# Mutating a nanobody against an RNA-binding S4 domain protein

The surface covered by this nanobody (VHH) comprised a helix and neighbouring loops of an RNA-binding S4 domain-containing protein from a Synergistaceae bacterium. All structures and binding effects described here were computed, not measured, and may be mistaken.

Target sequence: MRIDLFLKLSRLVKRRSAAREMVELGAVKLNGRTVKPSAEVRMADRIEIAYPRRVVLVEVLSEEVRGRGRENSMVRVLEDRRVNSDSTWEYRLDSWEK

Starting nanobody: QVQLVESGGGLVQAGGSLRLSCAASGSTSSIWTAGWYRQAPGKQREVVATSTILDETEYADSVKGRFTISRDNDKNTVDLQMNNLKPEDTADYYCRAEFLRRGGRVDDYWGQGTQVTVSS

Backbone model:
């Protein structure tokens, strides 16, 4: 499955167009590497996503569309860190500045 | 070179409405995050409303239910609809926008500001 579609179907990113742009600009890493939006996602892959306000690392558990409850989760969250800030504009400086 | 230009400020009676607009020029990418800030005389600048590329929005408690931030990706603009204005909303209003750049860098820019005065 393409990573841009996977990000949408797993609800990690609401819109596929946003997911595509995030991947293109290097806000998403697949197994530690920046990739094209067409890159294939497989079971056990690791995806790191830099959101405007958080950084999330996940492991791929399934490429199937989720069902009901936790048994059908597409990902397992390995790390979920907020950008440590009292304002909506502060990011982790080491990740996103020069 | 990105420039942010605010418009829509002015003098308005209490209970009235204004729409502020922030136009970004010179960018090749979508706005990563955007926000409106305000500074009244003798006070510190405060956040009014923010929006992200994921359509997440946040508002200061003092403006919730009265103000609405919106984005237009085609025009590369960020608007603030201000309804039911109060004298305490009197301030200079500033647009801030951040752009995601290749390699995951984030650059930020500020507009020059637009004055809003709410008379009783």
């Amino acid at each position: 499955m393409r990573i841009d579609l996977f990000l949408k179907l797993s609800r990690l990113v609401k819109r596929r167009s946003a997911a595509r742009e995030m991947v293109e600009l290097g806000a998403v890493k697949l197994n530690g590497r920046t990739v094209k939006p067409s890159a294939e996602v497989r079971m056990a892959d690791r995806i790191e996503i830099a959101y405007p306000r958080r950084v999330v690392l996940v492991e791929v558990l399934s490429e199937e569309v989720r069902g009901r409850g936790r048994e059908n989760s597409m990902v397992r969250v390995l790390e979920d860190r907020r950008v440590n800030s009292d304002s909506t504009w502060e990011y982790r400086l080491d990740s996103w500045e020069k | 070179q990105v420039q942010l230009v605010e418009s829509g400020g002015g003098l308005v009676q209490a209970g009235g409405s204004l729409r502020l607009s922030c136009a970004a020029s010179g960018s090749t990418s979508s706005i990563w995050t955007a926000g409106w800030y305000r500074q009244a005389p003798g006070k510190q600048r405060e956040v009014v409303a923010t929006s992200t590329i994921l359509d997440e929005t946040e508002y200061a408690d003092s403006v919730k239910g009265r103000f609405t931030i919106s984005r237009d990706n085609d025009k590369n603009t960020v608007d603030l609809q201000m309804n039911n204005l109060k004298p305490e909303d009197t301030a200079d209003y500033y647009c801030r926008a951040e752009f995601l750049r290749r390699g995951g860098r984030v650059d930020d820019y500020w507009g020059q500001g637009t004055q809003v005065t709410v008379s009783s």

Residues are numbered sequentially along each chain, without an antibody numbering scheme. Every mutation was made in the binder and compared with the current lead, the best design up to that step.

At the outset, the binder's CDR1 rested on target Glu21, Met22, Tyr51 and Pro52. CDR2 shared the last two and paired its acidic residues with target Arg15 and Arg53, while CDR3 lay against target Leu25.

## Step 1: A34W, D55T, E58K

With A34W, D55T and E58K, predicted binding was far looser than for the starting design. No reliable pose emerged. In CDR2, Asp55 and Glu58 had formed salt bridges with target Arg15 and Arg53, so neutralizing one charge and reversing the other plausibly hurt. In CDR1, bulky tryptophan replaced an alanine with no lasting target contact.

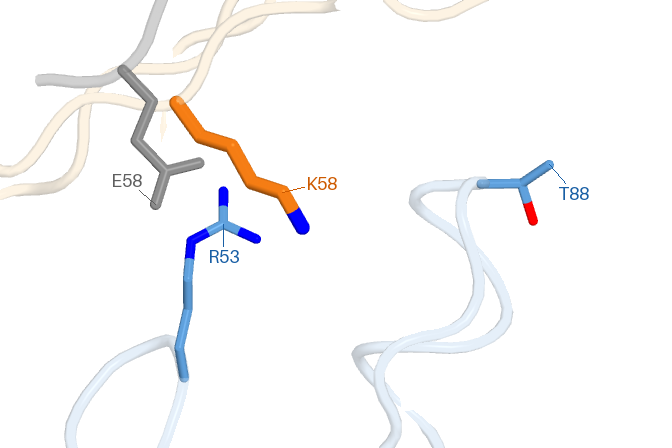
E58K near target Arg53 and Thr88, with the old side chain gray, the new one orange and target residues blue. Dashes in these pictures mark polar contacts in a single prediction; the text goes by what most predictions agree on, which may be fewer bonds.

## Step 2: A34T, G35A, L54R, L100P

The model suggested that A34T, G35A, L54R and L100P greatly hindered recognition. The complex could not be placed with confidence. Binder Leu54 had packed on target Tyr51, and Leu100 on target Leu25; a charge and a backbone-constraining proline may have suited these nonpolar contacts poorly. Binder positions 34 and 35 had made no steady contact.

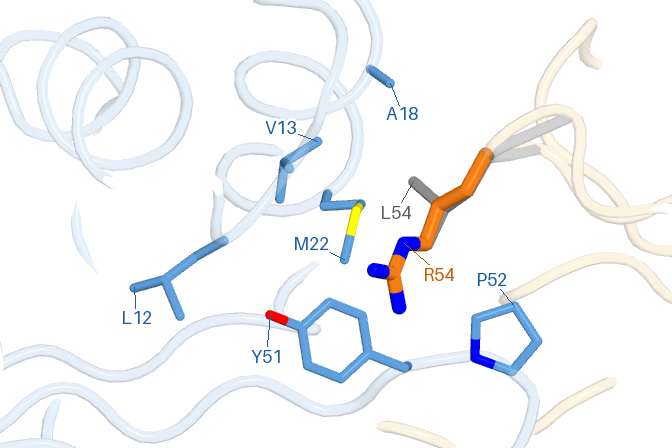
L54R laid onto the earlier pose, near target Met22, Tyr51 and Pro52.

## Step 3: S29H, D55E, R101I

If S29H, D55E and R101I were introduced, binding was expected to stay about the same. In a shifted pose, binder His29 packed on target Leu25, and the longer Glu55 paired with target Lys14 as well as Arg15. Binder Ile101 only grazed the target, and Ile53 lost its backbone hydrogen bond to target Arg15. Gains and losses may have cancelled, and the starting design remained the current lead.

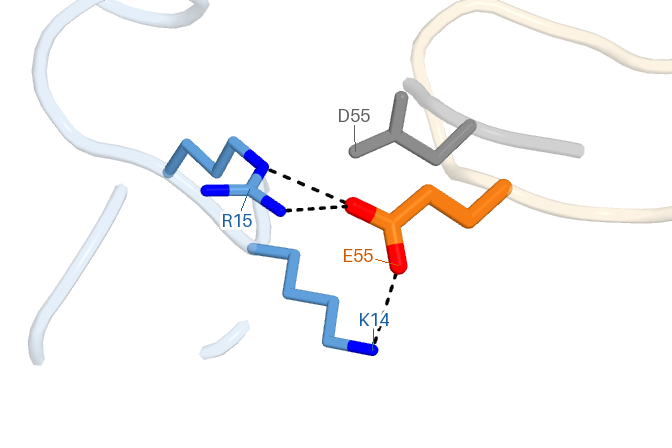
D55E beside target Lys14 and Arg15.

## Step 4: T52R, E58H, R102Y

For T52R, E58H and R102Y, computed affinity was far lower. No dependable pose was found. Binder Thr52 had packed on target Pro52, and Glu58 had paired with target Arg53. Adding a positive charge nearby while removing the acid could have made CDR2 repel that arginine. Binder Arg102 had been peripheral.

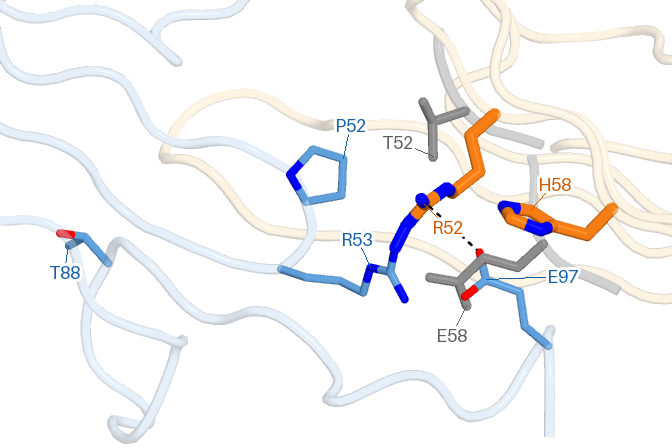
T52R and E58H near target Pro52 and Arg53.

## Step 5: T33I, I53F, R101F, R102K

T33I, I53F, R101F and R102K amounted to a predicted upgrade. Binder Phe53 kept the backbone hydrogen bond to target Arg15 and added packing on Ala18, Glu21 and Met22 of the target helix, a plausible benefit of its broad ring, though untested alone. Binder Ile33 still packed on target Pro52, Phe101 and Lys102 stayed marginal, and Ser30 lost its backbone hydrogen bond to target Glu21. All four mutations entered the current lead.

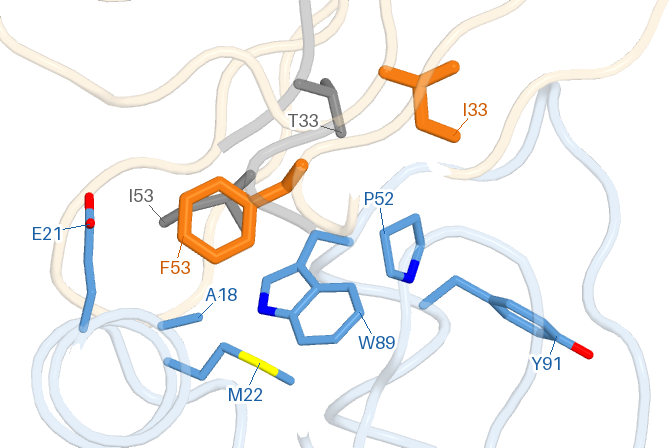
I53F and T33I with target Ala18, Glu21, Met22 and Pro52.

## Step 6: S51G, D55H, E98A, V106H

The S51G, D55H, E98A and V106H variant was predicted to bind less strongly. Binder His55 lost the salt bridge to target Arg15, and as the pose moved, Ile33 left target Pro52. Binder His106 traded packing on target Trp89 for contacts with Tyr91 and Leu93, apparently too little compensation. Binder positions 51 and 98 remained at the fringe.

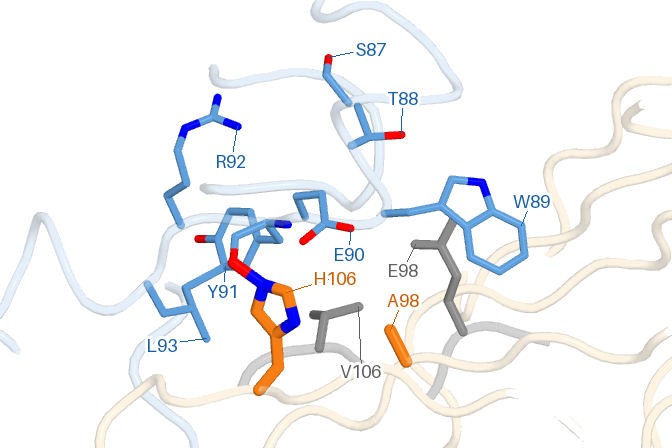
V106H and E98A near target Trp89, Tyr91 and Leu93.

## Step 7: T50S, L54N, K102L, G103S

T50S, L54N, K102L and G103S left the binder looser in the prediction. The pose shifted, and polar Asn54 kept target Tyr51 but lost Pro52. Binder Ser103 gave up glycine's backbone hydrogen bond to target Leu25. These losses seemingly outweighed gains elsewhere, although binder Ser50 still hydrogen-bonded to target Arg53. Binder Leu102 made only glancing contact.

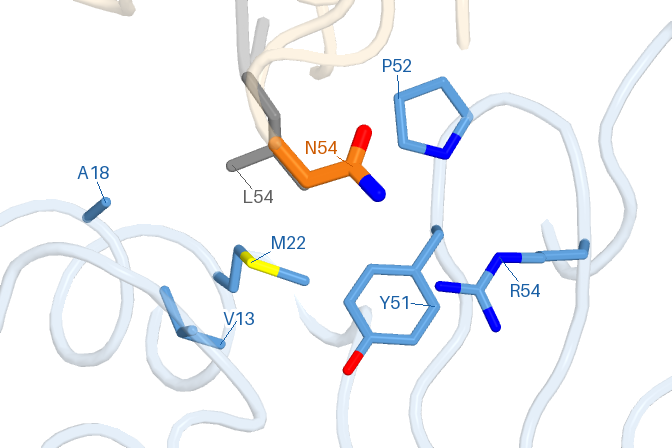
L54N beside target Tyr51 and Pro52.

## Step 8: L100I, G104A

The model suggested that L100I and G104A enhanced recognition. In CDR3, Ile100 kept its packing on target Leu25 but not Trp89. Binder Ala104 preserved the backbone hydrogen bond to target Leu25 and exchanged a hydrogen bond to Trp89 for packing on target Gly26 and Trp89. Its methyl group may have filled a small gap, though the two mutations were not separated. Both were carried forward.

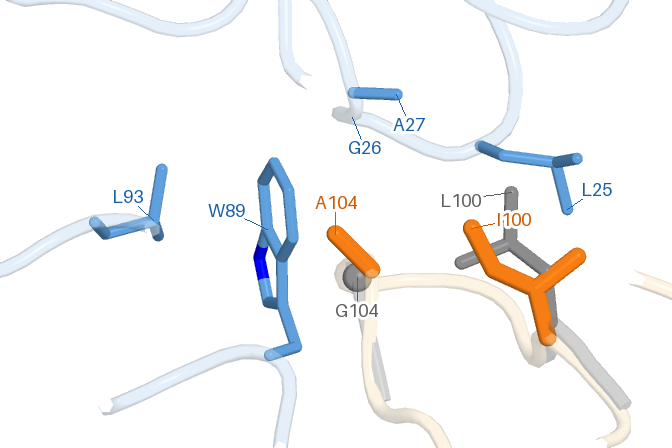
G104A and L100I with target Leu25, Gly26 and Trp89.

## Step 9: W32F, T52L, L54G

With W32F, T52L and L54G introduced, binding was expected to weaken sharply. The variant had no trustworthy pose. Binder Trp32, Thr52 and Leu54 had all packed on target Pro52, with Trp32 and Leu54 also covering Tyr51. Shrinking the ring and deleting the leucine side chain probably stripped this patch of much of its cover.

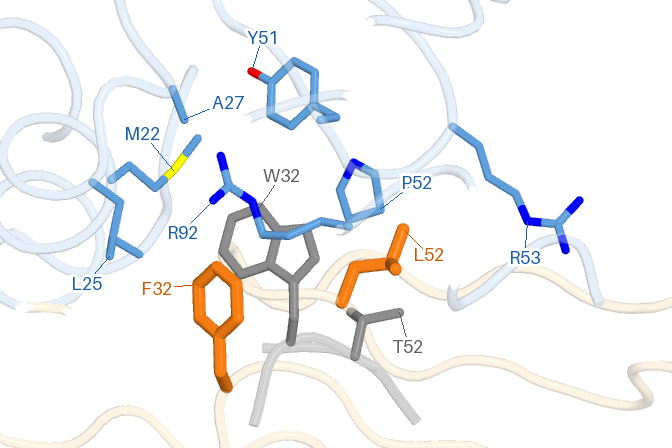
W32F and T52L around target Met22, Tyr51, Pro52 and Arg53.

## Step 10: W32F, A104I

For W32F and A104I, modelled affinity fell far below the current lead's. Binder Phe32 still reached target Tyr51 and Pro52, but no longer Met22. Binder Ile104 lost all steady contact, including the backbone bond to target Leu25, and the shifted pose loosened CDR2 packing. The ring may have been too small, the isoleucine too large, or both.

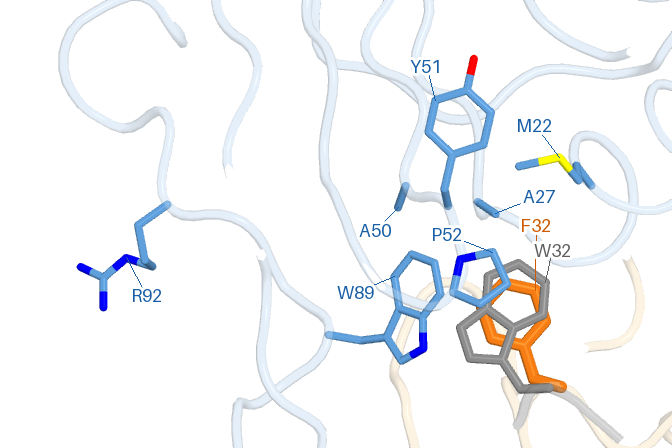
W32F with target Met22, Tyr51 and Pro52.

## Step 11: S30R, V106I

S30R and V106I came out as a neutral pair for predicted binding. In CDR1, Arg30 turned a hydrogen bond with target Glu21 into a salt bridge. The pose moved, however, and binder Ile106 found no stable partner where valine had brushed target Thr88. The current lead was unchanged.

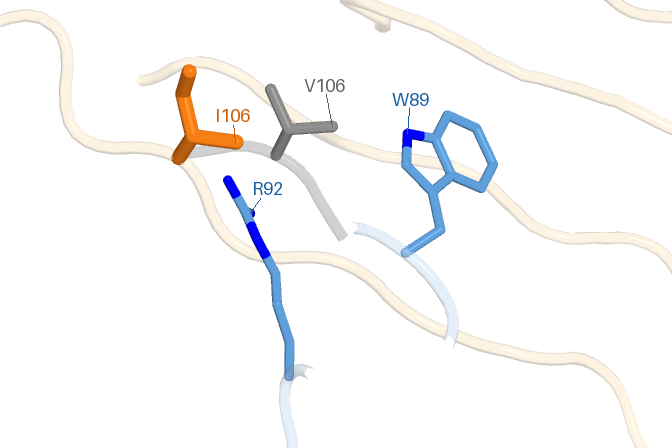
V106I near target Trp89 and Arg92.

## Step 12: I33R, F53G, R96Y

The I33R, F53G and R96Y variant probably bound much less strongly, according to the model. Its placement was uncertain. Glycine removed the binder ring that had covered target Ala18, Glu21 and Met22, and arginine put a charge where Ile33 had met target Pro52. Either could have been costly; binder Arg96 had held no steady contact.

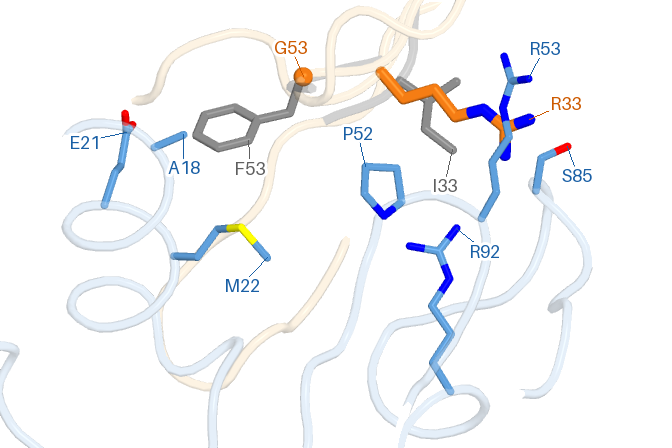
I33R and F53G laid onto the earlier pose, near target Ala18, Glu21, Met22 and Pro52.

## Step 13: I33F, G103L

I33F and G103L gave a binder predicted to be on par with the current lead. Binder Phe33 moved from target Pro52 to Arg53, and Leu103 kept the backbone bond to target Leu25, so glycine was not essential there. In the altered pose, target Arg53 gained a salt bridge with binder Glu98 but lost binder Thr50 and Thr52 and approached the like-charged Arg96. Neither mutation was kept.

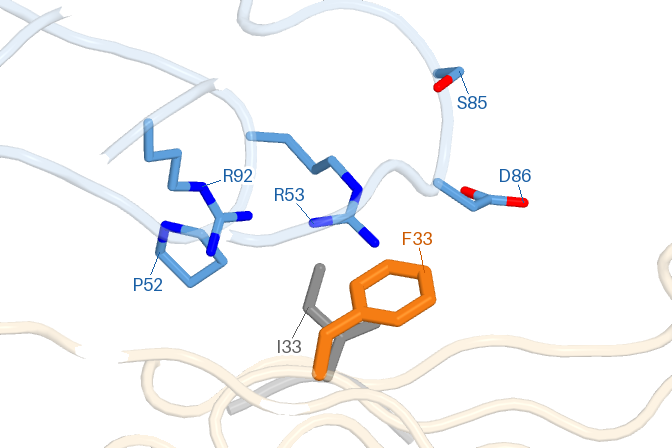
I33F beside target Pro52 and Arg53.

## Step 14: W32F, D55Y, E98Q, K102Y

The model suggested that W32F, D55Y, E98Q and K102Y severely hindered recognition. No convincing pose resulted. The binder gave up both the large Trp32 ring over target Met22, Tyr51 and Pro52 and the acid that paired with target Arg15. These seemed likelier causes than changes at binder positions 98 and 102, which had scarcely met the target.

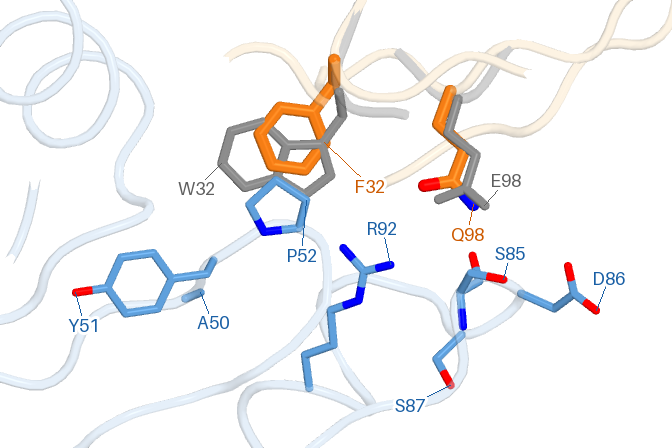
W32F and E98Q laid onto the earlier pose, near target Tyr51, Pro52 and Ser85.

## Step 15: R96K, K102P, R105G

If R96K, K102P and R105G were made, binding was predicted to weaken. Binder positions 96 and 105 lacked steady contacts before and after, and Pro102 gained packing on target Leu25. Yet the binder shifted, losing the bond from Gly103 to target Leu25, the salt bridge from Asp55 to target Arg15 and Phe53's packing on target Ala18. Proline and glycine may have reshaped CDR3.

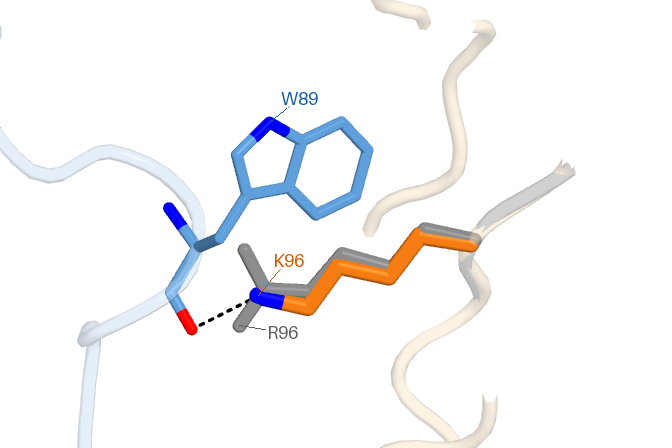
R96K near target Trp89, with the old binder laid onto the new pose.

## Step 16: S30G, E58W, I100L, V106D

With S30G, E58W, I100L and V106D, computed affinity was much lower. Binder Gly30 lost the hydrogen bond to target Glu21, and Trp58 traded the salt bridge with target Arg53 for packing on Glu90. Binder Leu100 slid from target Leu25 to Ala27, Asp106 found no partner, and Ala104 lost its backbone bond to target Leu25. New packing evidently did not replace these polar anchors.

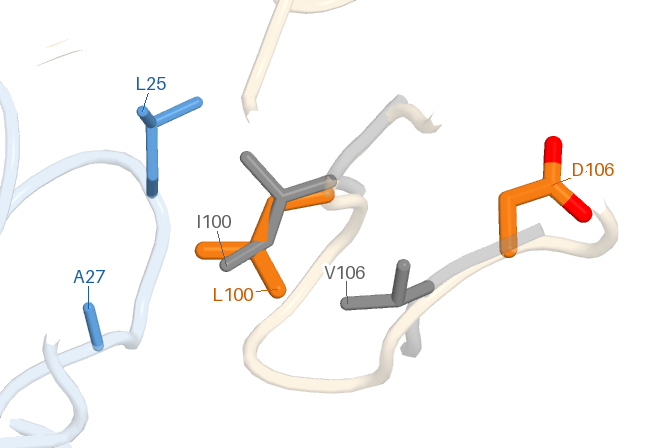
I100L and V106D with target Leu25 and Ala27, the old binder laid onto the new pose.

## Step 17: S30N, L54R, K102Y

S30N, L54R and K102Y were a large predicted downgrade. The pose could not be resolved with confidence. As in step 2, arginine replaced the binder leucine on target Tyr51, where a charge may have been unwelcome. The effects of changing binder Ser30, which had bonded to target Glu21, and the marginal Lys102 could not be separated from it.

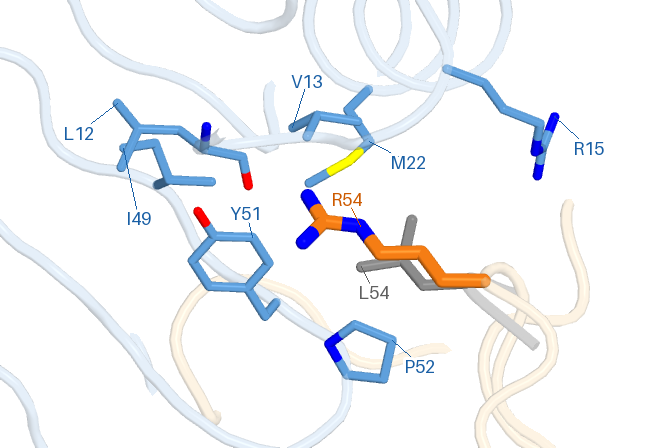
L54R laid onto the earlier pose, near target Arg15, Tyr51 and Pro52.

## Step 18: S30R, V106I, D107E

The S30R, V106I and D107E variant was predicted to bind more strongly. Binder Arg30 again formed a salt bridge with target Glu21, and this time Ile106 packed on target Trp89. Only D107E distinguished this variant from step 11, yet neither acid made steady target contact. Its own contacts thus did not explain the gain, though it may have helped position CDR3. All three mutations joined the current lead.

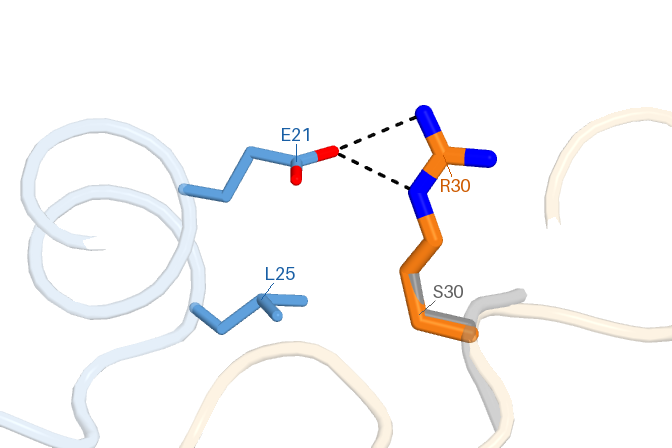
S30R with target Glu21 and Leu25.

## Step 19: W32L, L54V, F101Y, K102H

W32L, L54V, F101Y and K102H made predicted binding far looser. No credible pose was obtained. Binder Trp32 had spanned target Met22, Ala27, Tyr51 and Pro52, with Leu54 alongside on the last two. The replacements were hydrophobic but smaller, which suggested that reach mattered too. Binder positions 101 and 102 had only skimmed the target helix.

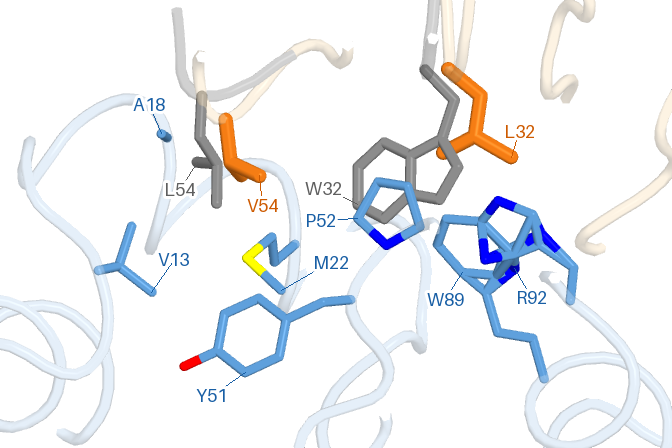
W32L and L54V around target Met22, Tyr51 and Pro52.

## The final design

The best design came from step 18 and carried S30R, T33I, I53F, L100I, R101F, R102K, G104A, V106I and D107E. It was predicted to bind far better than the starting nanobody, with a confidently modelled interface.

Final nanobody: QVQLVESGGGLVQAGGSLRLSCAASGSTSRIWIAGWYRQAPGKQREVVATSTFLDETEYADSVKGRFTISRDNDKNTVDLQMNNLKPEDTADYYCRAEFIFKGARIEDYWGQGTQVTVSS

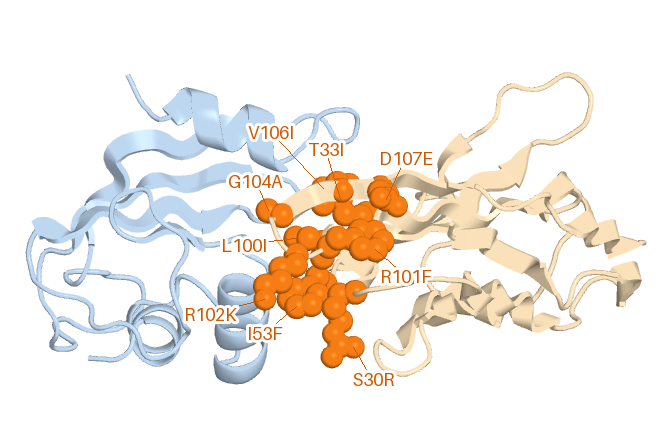
The final complex, with the target pale blue, the binder pale orange and side chains that differ from the start as orange spheres.

## What this target wants from a binder

The predictions favored broad hydrophobic cover of target Met22, Tyr51 and Pro52. In the binder, this came from the large ring of Trp32, supported by Ile33, Thr52 and Leu54, with aromatic Phe53 against the target helix. In CDR3, they favored Ile100 on target Leu25, Ile106 on target Trp89, and small residues at 103 and 104 whose backbones bonded to target Leu25, although leucine was tolerated at 103.

Complementary charges surrounded this packing: binder Arg30 faced target Glu21, an acid at 55 faced target Arg15, and Arg96 faced target Asp86, which also lay near the binder's like-charged Asp108. Binder Glu58 paired with target Arg53 in earlier poses, and every variant replacing it fared far worse.

The predictions argued against shrinking binder Trp32 or Phe53, replacing Leu54 with smaller or polar residues, removing the CDR2 acids, and placing a bulky residue at 104. Because mutations always came in groups, these preferences were inferred from patterns across variants.